Interviewer: The starting design is a 63-residue minibinder: EFSEELLEELIEKLIELLPDITEEDIDFFKSMFKMFEEFGGGENGFTFDEILFFLMRAYLRRR

Its target is an Aquificota protein, the spermatogenesis-associated protein 20-like TRX domain-containing protein: MRSVVVFLLLVFSISYGDVKWYGLNDGFKKAQKEKKLVMIYIYSPKCHYCKEMDATTFKDKKVQDTINRYFVPIKVRKCSEDGMFVRAEYGYLGTPTFHFITPTGEKIKSIFGAWPKEDFLKILKYFYSGAYKTKPMTEYFMEEQ

Backbone model:
């Protein structure tokens, strides 16, 4: 009985699985409360590159764990009311667009396009390590070869 | 004009970061930058570092 309970608690405390996407308002509320960075993902159902990322990069276990641990990921459809607000507020180049934002709603940086898991992990580390406060993204990315 | 000056600055920085750039690569950057001009040349909410990062990544993916 005690061994079974300890095993269940250990299994239950292992946090992994799909990216825990939030809606716009709930995501910012969580980010503000937990003082976490926000990652907004602007997508479209018809977007080839979005489907590629959804099926590859966002299915990678390390990508999932990194996003869920260090960020509040927000997913918005391009043509939704929330999508149109985000595009106007933070910018847009097409789908997929990602915005990395402070808990208080200030944009840090945006990226455009589909990214393989190794490159996307470097991008995530640029933000969660705090390197964005002192170093341009391109310089950081080239040094992390 | 501002967009021409921005393109020149982007190319100068790319050459610094990627010393093996050819004239063909420069033409590629110009064509990709034209896409950013169509999206309002900065009105799309993207900064110099963000545009530079996109161009650098597009260059590396071609190779």
């Amino acid at each position: 009985m005690r061994s079974v309970v300890v095993f269940l608690l250990l299994v239950f405390s292992i946090s992994y699985g799909d990216v825990k996407w939030y809606g716009l308002n709930d995501g910012f509320k969580k980010a503000q409360k937990e003082k976490k960075l926000v990652m907004i993902y602007i997508y479209s159902p018809k977007c080839h590159y979005c489907k590629e990322m959804d099926a590859t990069t966002f299915k990678d276990k390390k990508v999932q764990d990194t996003i869920n641990r260090y960020f509040v990921p927000i997913k918005v459809r391009k043509c939704s009311e929330d999508g149109m607000f985000v595009r106007a507020e933070y910018g847009y180049l097409g789908t997929p667009t990602f915005h990395f934002i402070t808990p208080t709603g200030e944009k840090i940086k945006s990226i455009f396009g589909a990214w393989p898991k190794e490159d996307f992990l470097k991008i995530l580390k640029y933000f969660y390590s705090g390197a964005y406060k002192t170093k341009p993204m391109t310089e950081y990315f080239m040094e992390e070869q | 004009e501002f967009s021409e000056e921005l393109l020149e600055e982007l190319i100068e920085k790319l050459i610094e970061l990627l010393p093996d750039i050819t004239e063909e690569d420069i033409d590629f950057f110009k064509s990709m930058f034209k896409m950013f001009e169509e999206f309002g040349g900065g009105e799309n909410g993207f900064t110099f570092d963000e545009i530079l990062f996109f161009l650098m990544r597009a260059y590396l993916r071609r190779r």

How does the binder sit?

Designer: Every structure and binding outcome here comes from computation, not experiment. The binder's third helix supplies most contacts. Its Phe53 lies among target Ile111, Trp115, Ile123, Met137, Thr138 and Phe141, while its Asp49 and Glu50 form salt bridges with target Lys109 and Lys107. Each step edits the best design so far, the parent.

Interviewer: Would the Glu50→Trp variant bind less well than the parent?

Designer: Yes, far less well, by prediction. Besides pairing with target Lys107, Glu50 hydrogen-bonds to the backbone of target Ser110. The variant has no reliable pose, plausibly because a bulky, neutral ring cannot replace those polar links.

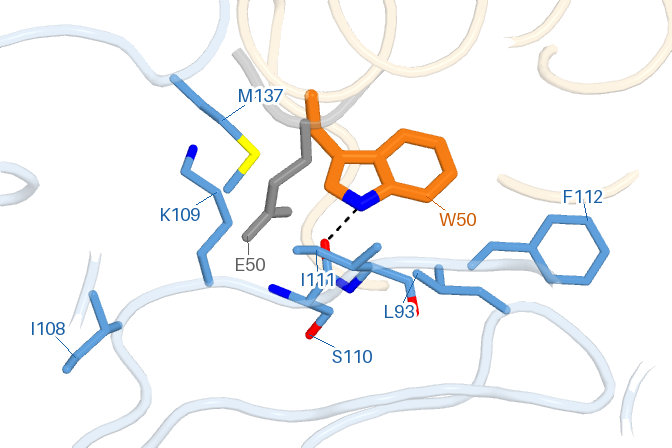
Glu50→Trp, with the old side chain gray, the new one orange, and target residues, including Lys109 and Ser110, blue. Here and below, any dashes link polar atoms that lie close in one sampled model; some don't hold up in repeat predictions, and the text doesn't count them.

Interviewer: Do Phe36→Tyr and Leu52→Ile improve binding?

Designer: No, predicted binding worsens. In the parent, Phe36 on the second helix rests against target Leu93, and Leu52 against target Thr138. The variant cannot be placed with confidence, and either the added hydroxyl or the altered branching could be responsible.

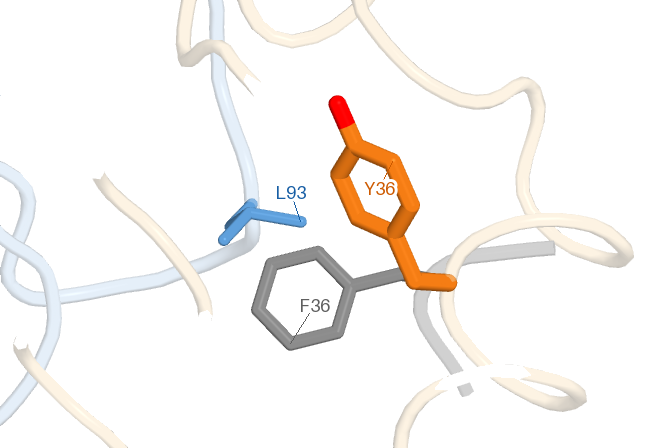
Phe36→Tyr beside target Leu93, with the variant laid onto the parent's pose.

Interviewer: In the model, does Arg61→Met tighten or loosen the complex?

Designer: It tightens it greatly, and this becomes the parent. Arg61, late in the third helix, has no lasting contact, whereas methionine grazes target Ala114 and Pro116. A nonpolar chain may suit that patch, though such light contact hardly explains so large a gain.

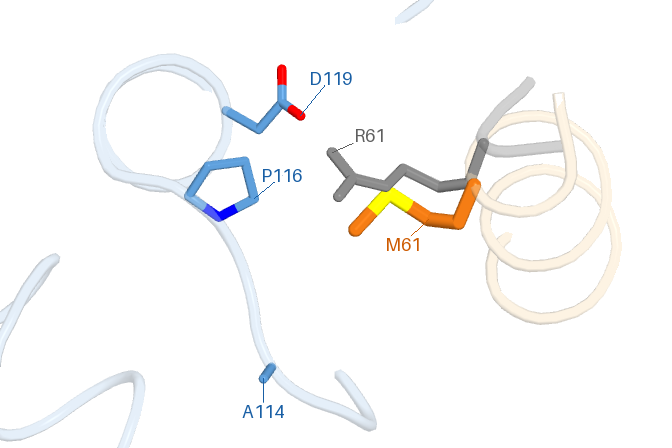
Arg61→Met near target Ala114, Pro116 and Asp119.

Interviewer: With Gly41→Trp and Met56→Gln, does the binder hold on as well as before?

Designer: No, it is expected to hold on far less well. The parent's loop residue Gly41 brushes target Tyr90, Gly91 and Lys107, and its Met56 lies against target Thr138, Phe141 and Met142. No dependable pose emerges, perhaps from crowding the loop or putting an amide on a greasy surface.

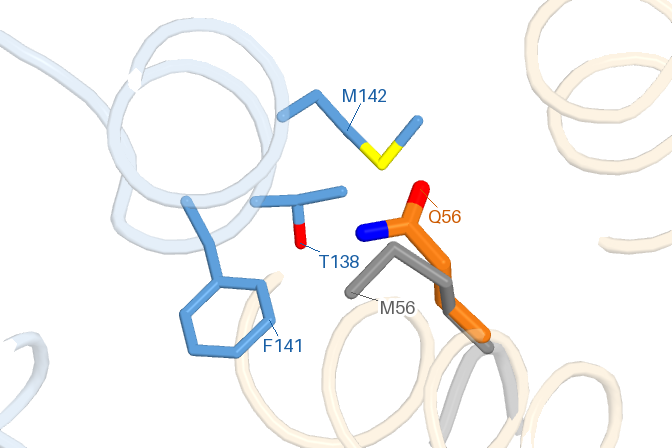
Met56→Gln near target Thr138, Phe141 and Met142, with the variant laid onto the parent's pose.

Interviewer: Should Phe46→Asp be avoided?

Designer: Yes, computed binding drops. This loop residue trades packing against target Phe112 for a salt bridge with target Lys109. The charge pair apparently does not repay the lost aromatic contact.

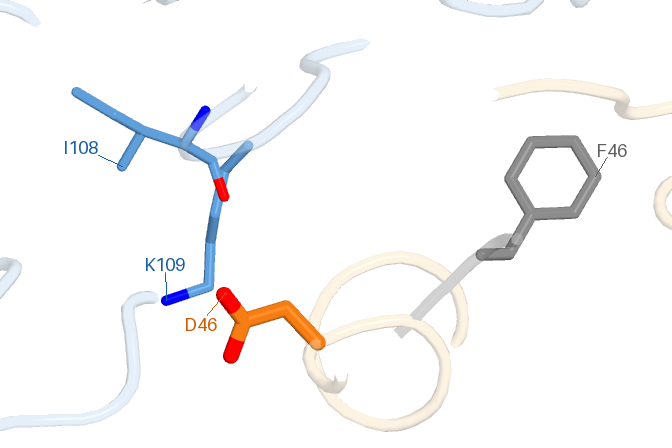
Phe46→Asp near target Ile108 and Lys109, with the parent laid onto the new pose.

Interviewer: Would Leu52→Lys bind less well than the parent?

Designer: Yes, the predicted loss is large. Leu52 leans on target Thr138, and with lysine the binder's placement becomes uncertain. Partly burying a charge there may be costly.

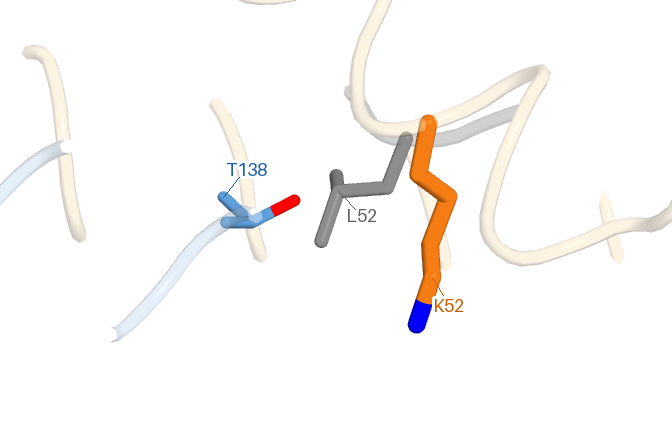
Leu52→Lys beside target Thr138, with the variant laid onto the parent's pose.

Interviewer: Do Leu18→Arg and Phe54→Met improve binding?

Designer: No, they make modelled binding much worse. Leu18 only skims target Met142, while Phe54 sits against target Leu93 and Phe112. The variant finds no convincing pose. Losing the ring is a plausible cause, but this step cannot separate that from the added charge.

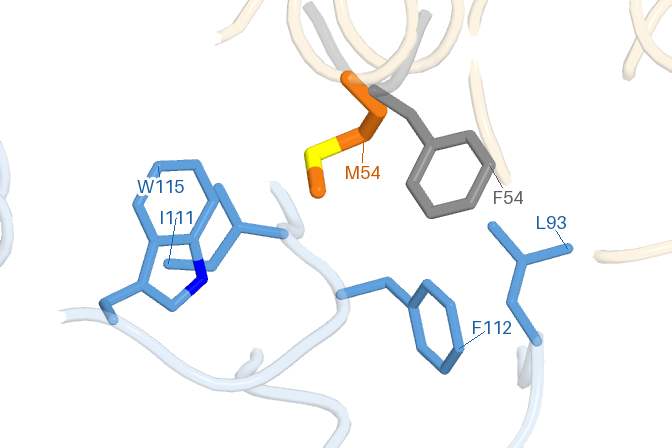
Phe54→Met among target Leu93, Ile111, Phe112 and Trp115.

Interviewer: Does Phe53→Leu tighten or loosen the modelled complex?

Designer: It loosens it sharply. Phe53 fills the largely hydrophobic pocket around target Ile111, Trp115 and Phe141, and the leucine variant has no trustworthy placement. Leucine is also nonpolar, so size and shape probably matter here.

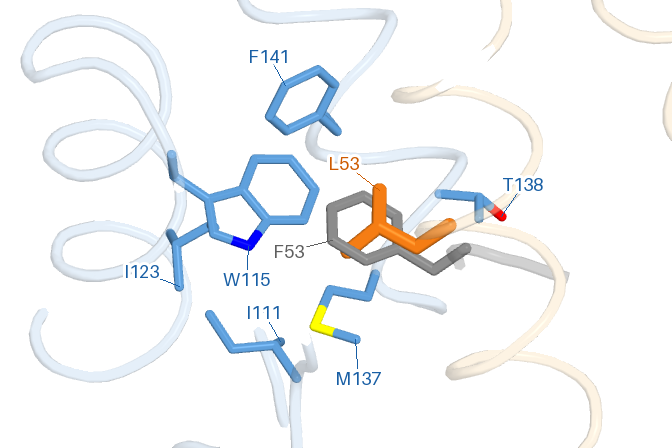
Phe53→Leu among target Ile111, Trp115, Ile123, Met137 and Phe141.

Interviewer: With Phe39→Gln and Met61→Ile, does the binder still hold on as well?

Designer: No, its predicted hold is far weaker. Binder position 39 leaves target Tyr92 and Leu93 for Gly94 and a hydrogen bond to the Thr95 backbone, while Ile61 loses methionine's light contacts. The pose shifts: binder Arg57 gains a salt bridge to target Asp119, but binder Asp49 loses its hydrogen bonds to the backbone of target Met137 and Thr138. This step isolates neither edit.

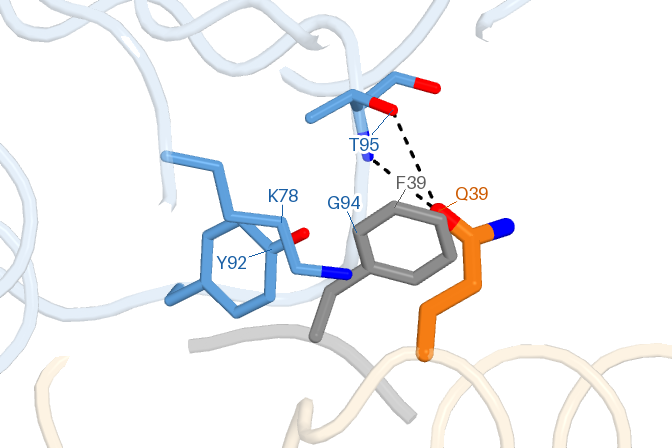
Phe39→Gln near target Tyr92, Gly94 and Thr95, with the parent laid onto the new pose.

Interviewer: Should Phe39→Met with Phe53→Trp be avoided?

Designer: Yes, expected binding falls steeply. The parent's Phe39 covers target Tyr92 and Leu93, and its Phe53 occupies the pocket, but the variant cannot be reliably positioned. Tryptophan may be too large where leucine seems too small, although the accompanying edit clouds that reading.

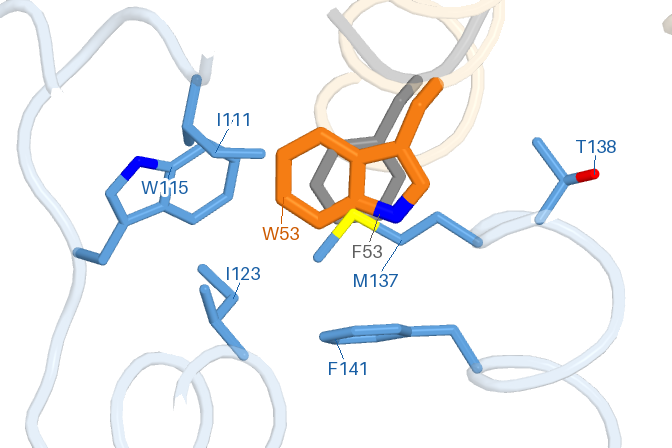
Phe53→Trp among target Ile111, Trp115, Ile123, Met137 and Phe141.

Interviewer: Would a variant with Met35→Arg and Glu43→Leu bind less well?

Designer: Yes, much less well in the model. Arg35 gives up methionine's packing against target Leu93, which Leu43 only grazes. Replacing Glu43 removes a like charge near target Glu89, but the backbone hydrogen bond between them goes too. Despite new loop contacts, binder Asp49 loses contacts along target Pro136 to Thr138, so the losses seem to outweigh the gains.

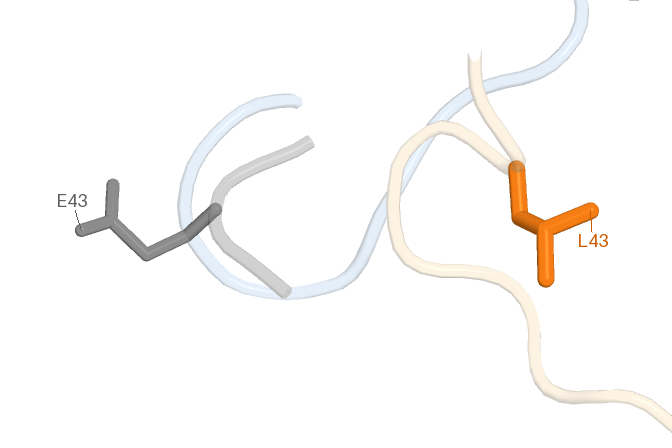
Glu43→Leu, with the parent laid onto the new pose and no target residue close enough to draw.

Interviewer: Do Gly42→Pro and Arg57→Tyr improve binding?

Designer: No, predicted binding is worse. Pro42 loses glycine's faint contacts with target residues 87 to 91. Tyr57 keeps target Trp115 and reaches Phe141, but hydrogen-bonds to target Asp119 instead of the Ala114 backbone. The pose shifts, and binder Asp49 loses its salt bridge to target Lys109, which may cost more than tyrosine adds.

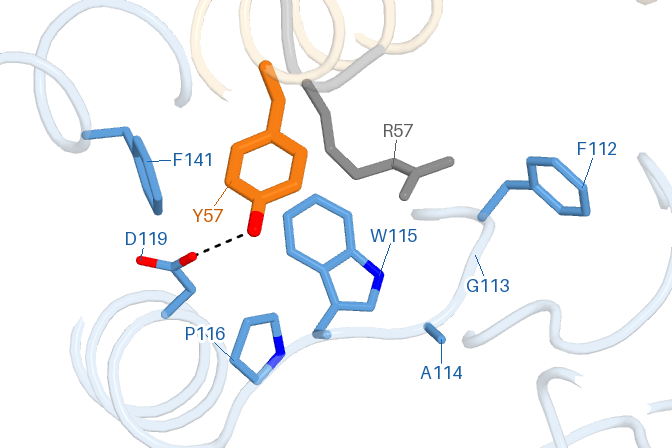
Arg57→Tyr near target Ala114, Trp115, Asp119 and Phe141.

Interviewer: Does Phe39→Gln alone tighten or loosen the complex?

Designer: Neither; modelled binding is about the same, and the parent stays. Gln39 keeps target Leu93 but loses Tyr92, while binder Met61 settles against target Trp115 and Pro116. The ring looks dispensable, so the earlier loss with Met61→Ile probably comes from that edit or from the combination.

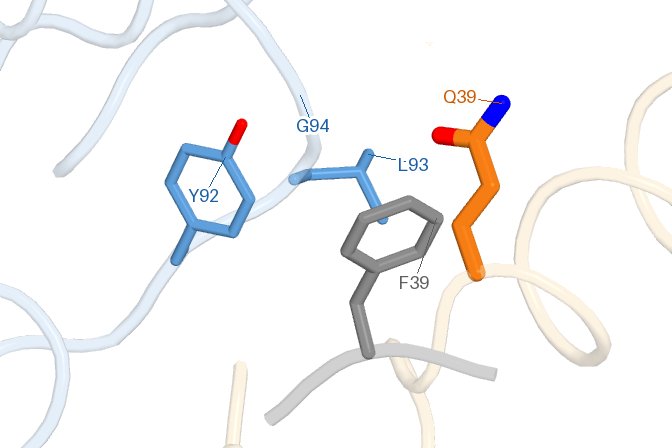
Phe39→Gln near target Tyr92, Leu93 and Gly94.

Interviewer: With Thr47→Asp and Arg57→His, does the binder hold on as well as before?

Designer: Yes, and even better by prediction, so both carry forward. Thr47 has no steady partner, whereas Asp47 forms a salt bridge with target Lys109. His57 preserves arginine's packing against target Gly113 and Trp115 and its hydrogen bond to the Ala114 backbone. Elsewhere, binder Lys13 pairs with target Glu139. The added acid may help because it sacrifices no packing of its own, unlike Phe46→Asp, but neither edit is tested alone.

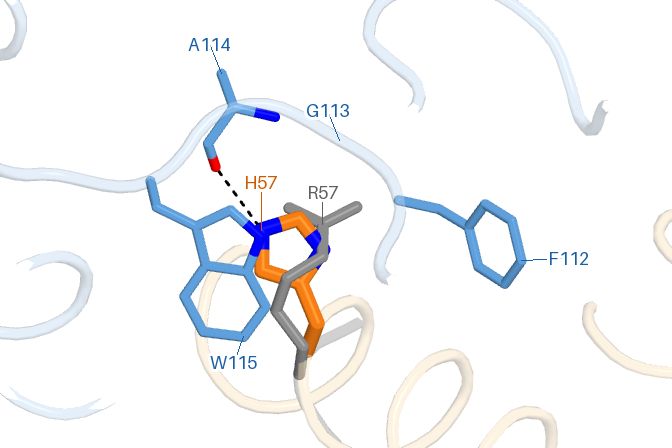
Arg57→His near target Phe112, Gly113, Ala114 and Trp115.

Interviewer: Should Asn44→Gln be avoided?

Designer: No, it boosts computed binding and joins the parent. Both amides hydrogen-bond to the backbone of target Tyr92. Asparagine's packing against target Gly91 disappears, as does binder Phe46's against target Tyr92. The longer chain may reach more comfortably, but the contacts do not explain the gain.

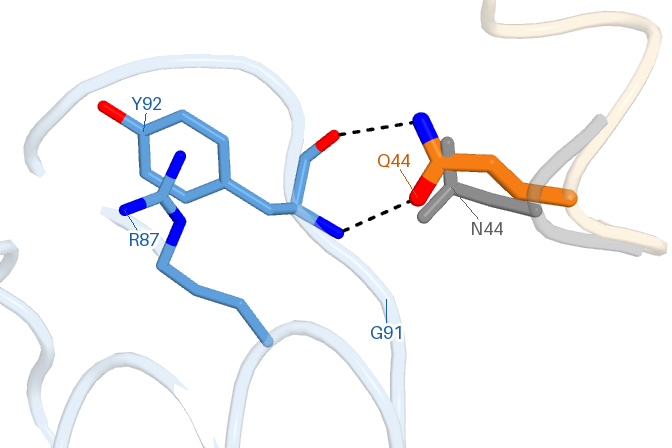
Asn44→Gln near target Arg87, Gly91 and Tyr92.

Interviewer: Would Glu16→Lys bind less well than the parent?

Designer: No, it is predicted to bind about as well, and the parent stays. Neither residue at this first-helix position makes steady contact with the target, which probably explains why reversing the charge matters little.

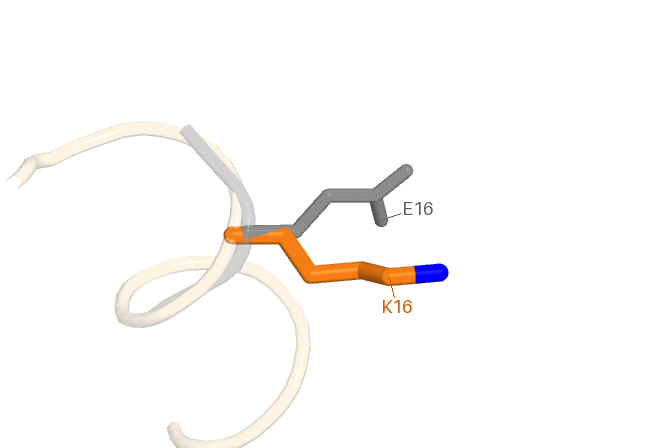
Glu16→Lys, with no target residue close enough to draw.

Interviewer: Do Glu1→Asp and Met56→Leu improve binding?

Designer: Yes, predicted binding improves, and both are kept. Position 1 has no lasting contact either way. Leu56 retains target Met142 but lets go of Thr138, and binder Met61 gains packing against target Trp115. Leucine is the likelier contributor, being at the interface, but the step does not isolate it.

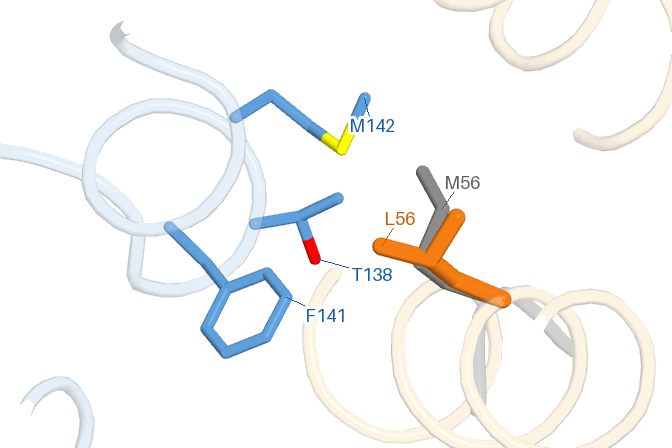
Met56→Leu near target Thr138, Phe141 and Met142.

Interviewer: Which design comes out best overall?

Designer: The one carrying Glu1→Asp, Asn44→Gln, Thr47→Asp, Met56→Leu, Arg57→His and Arg61→Met. Its interface is confidently modelled, and it is predicted to bind far better than the start. Its sequence is: DFSEELLEELIEKLIELLPDITEEDIDFFKSMFKMFEEFGGGEQGFDFDEILFFLLHAYLMRR

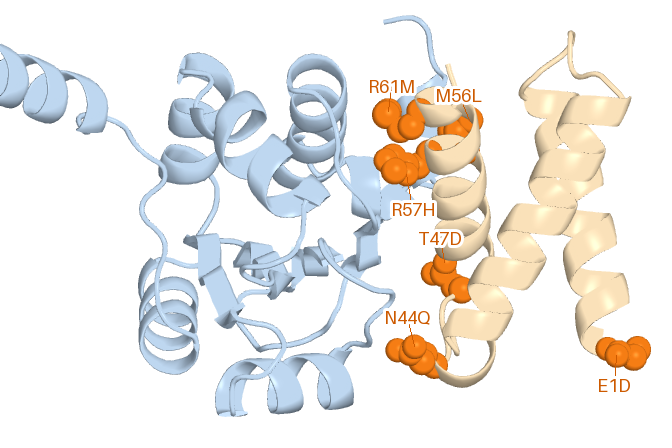
The final complex, with the target pale blue, the binder pale orange, and side chains that differ from the start as orange spheres.

Interviewer: What does this target want from a binder?

Designer: The predictions favor a hydrophobic helix face centred on Phe53, in the pocket around target Trp115 and Phe141. Binder Phe36, Phe46 and Phe54 together cover target Leu93 and Phe112, while Leu52 and Leu56 meet target Thr138 and Met142. Methionine is favored at binder position 61, beside target Trp115 and Pro116.

Around that core, they favor acids at binder positions 47, 49 and 50, facing target Lys109 and Lys107. They also favor side chains that hydrogen-bond to the target's backbone, as Gln44, Asp49, Glu50 and His57 do. Binder positions 16 and 39 appear more tolerant.

The predictions argue against resizing Phe53, putting a bulky ring in place of Glu50, or adding charge at binder positions 46 and 52. They also disfavor gaining contacts at the expense of Asp49's, a pattern that recurs among the variants computed to bind less well.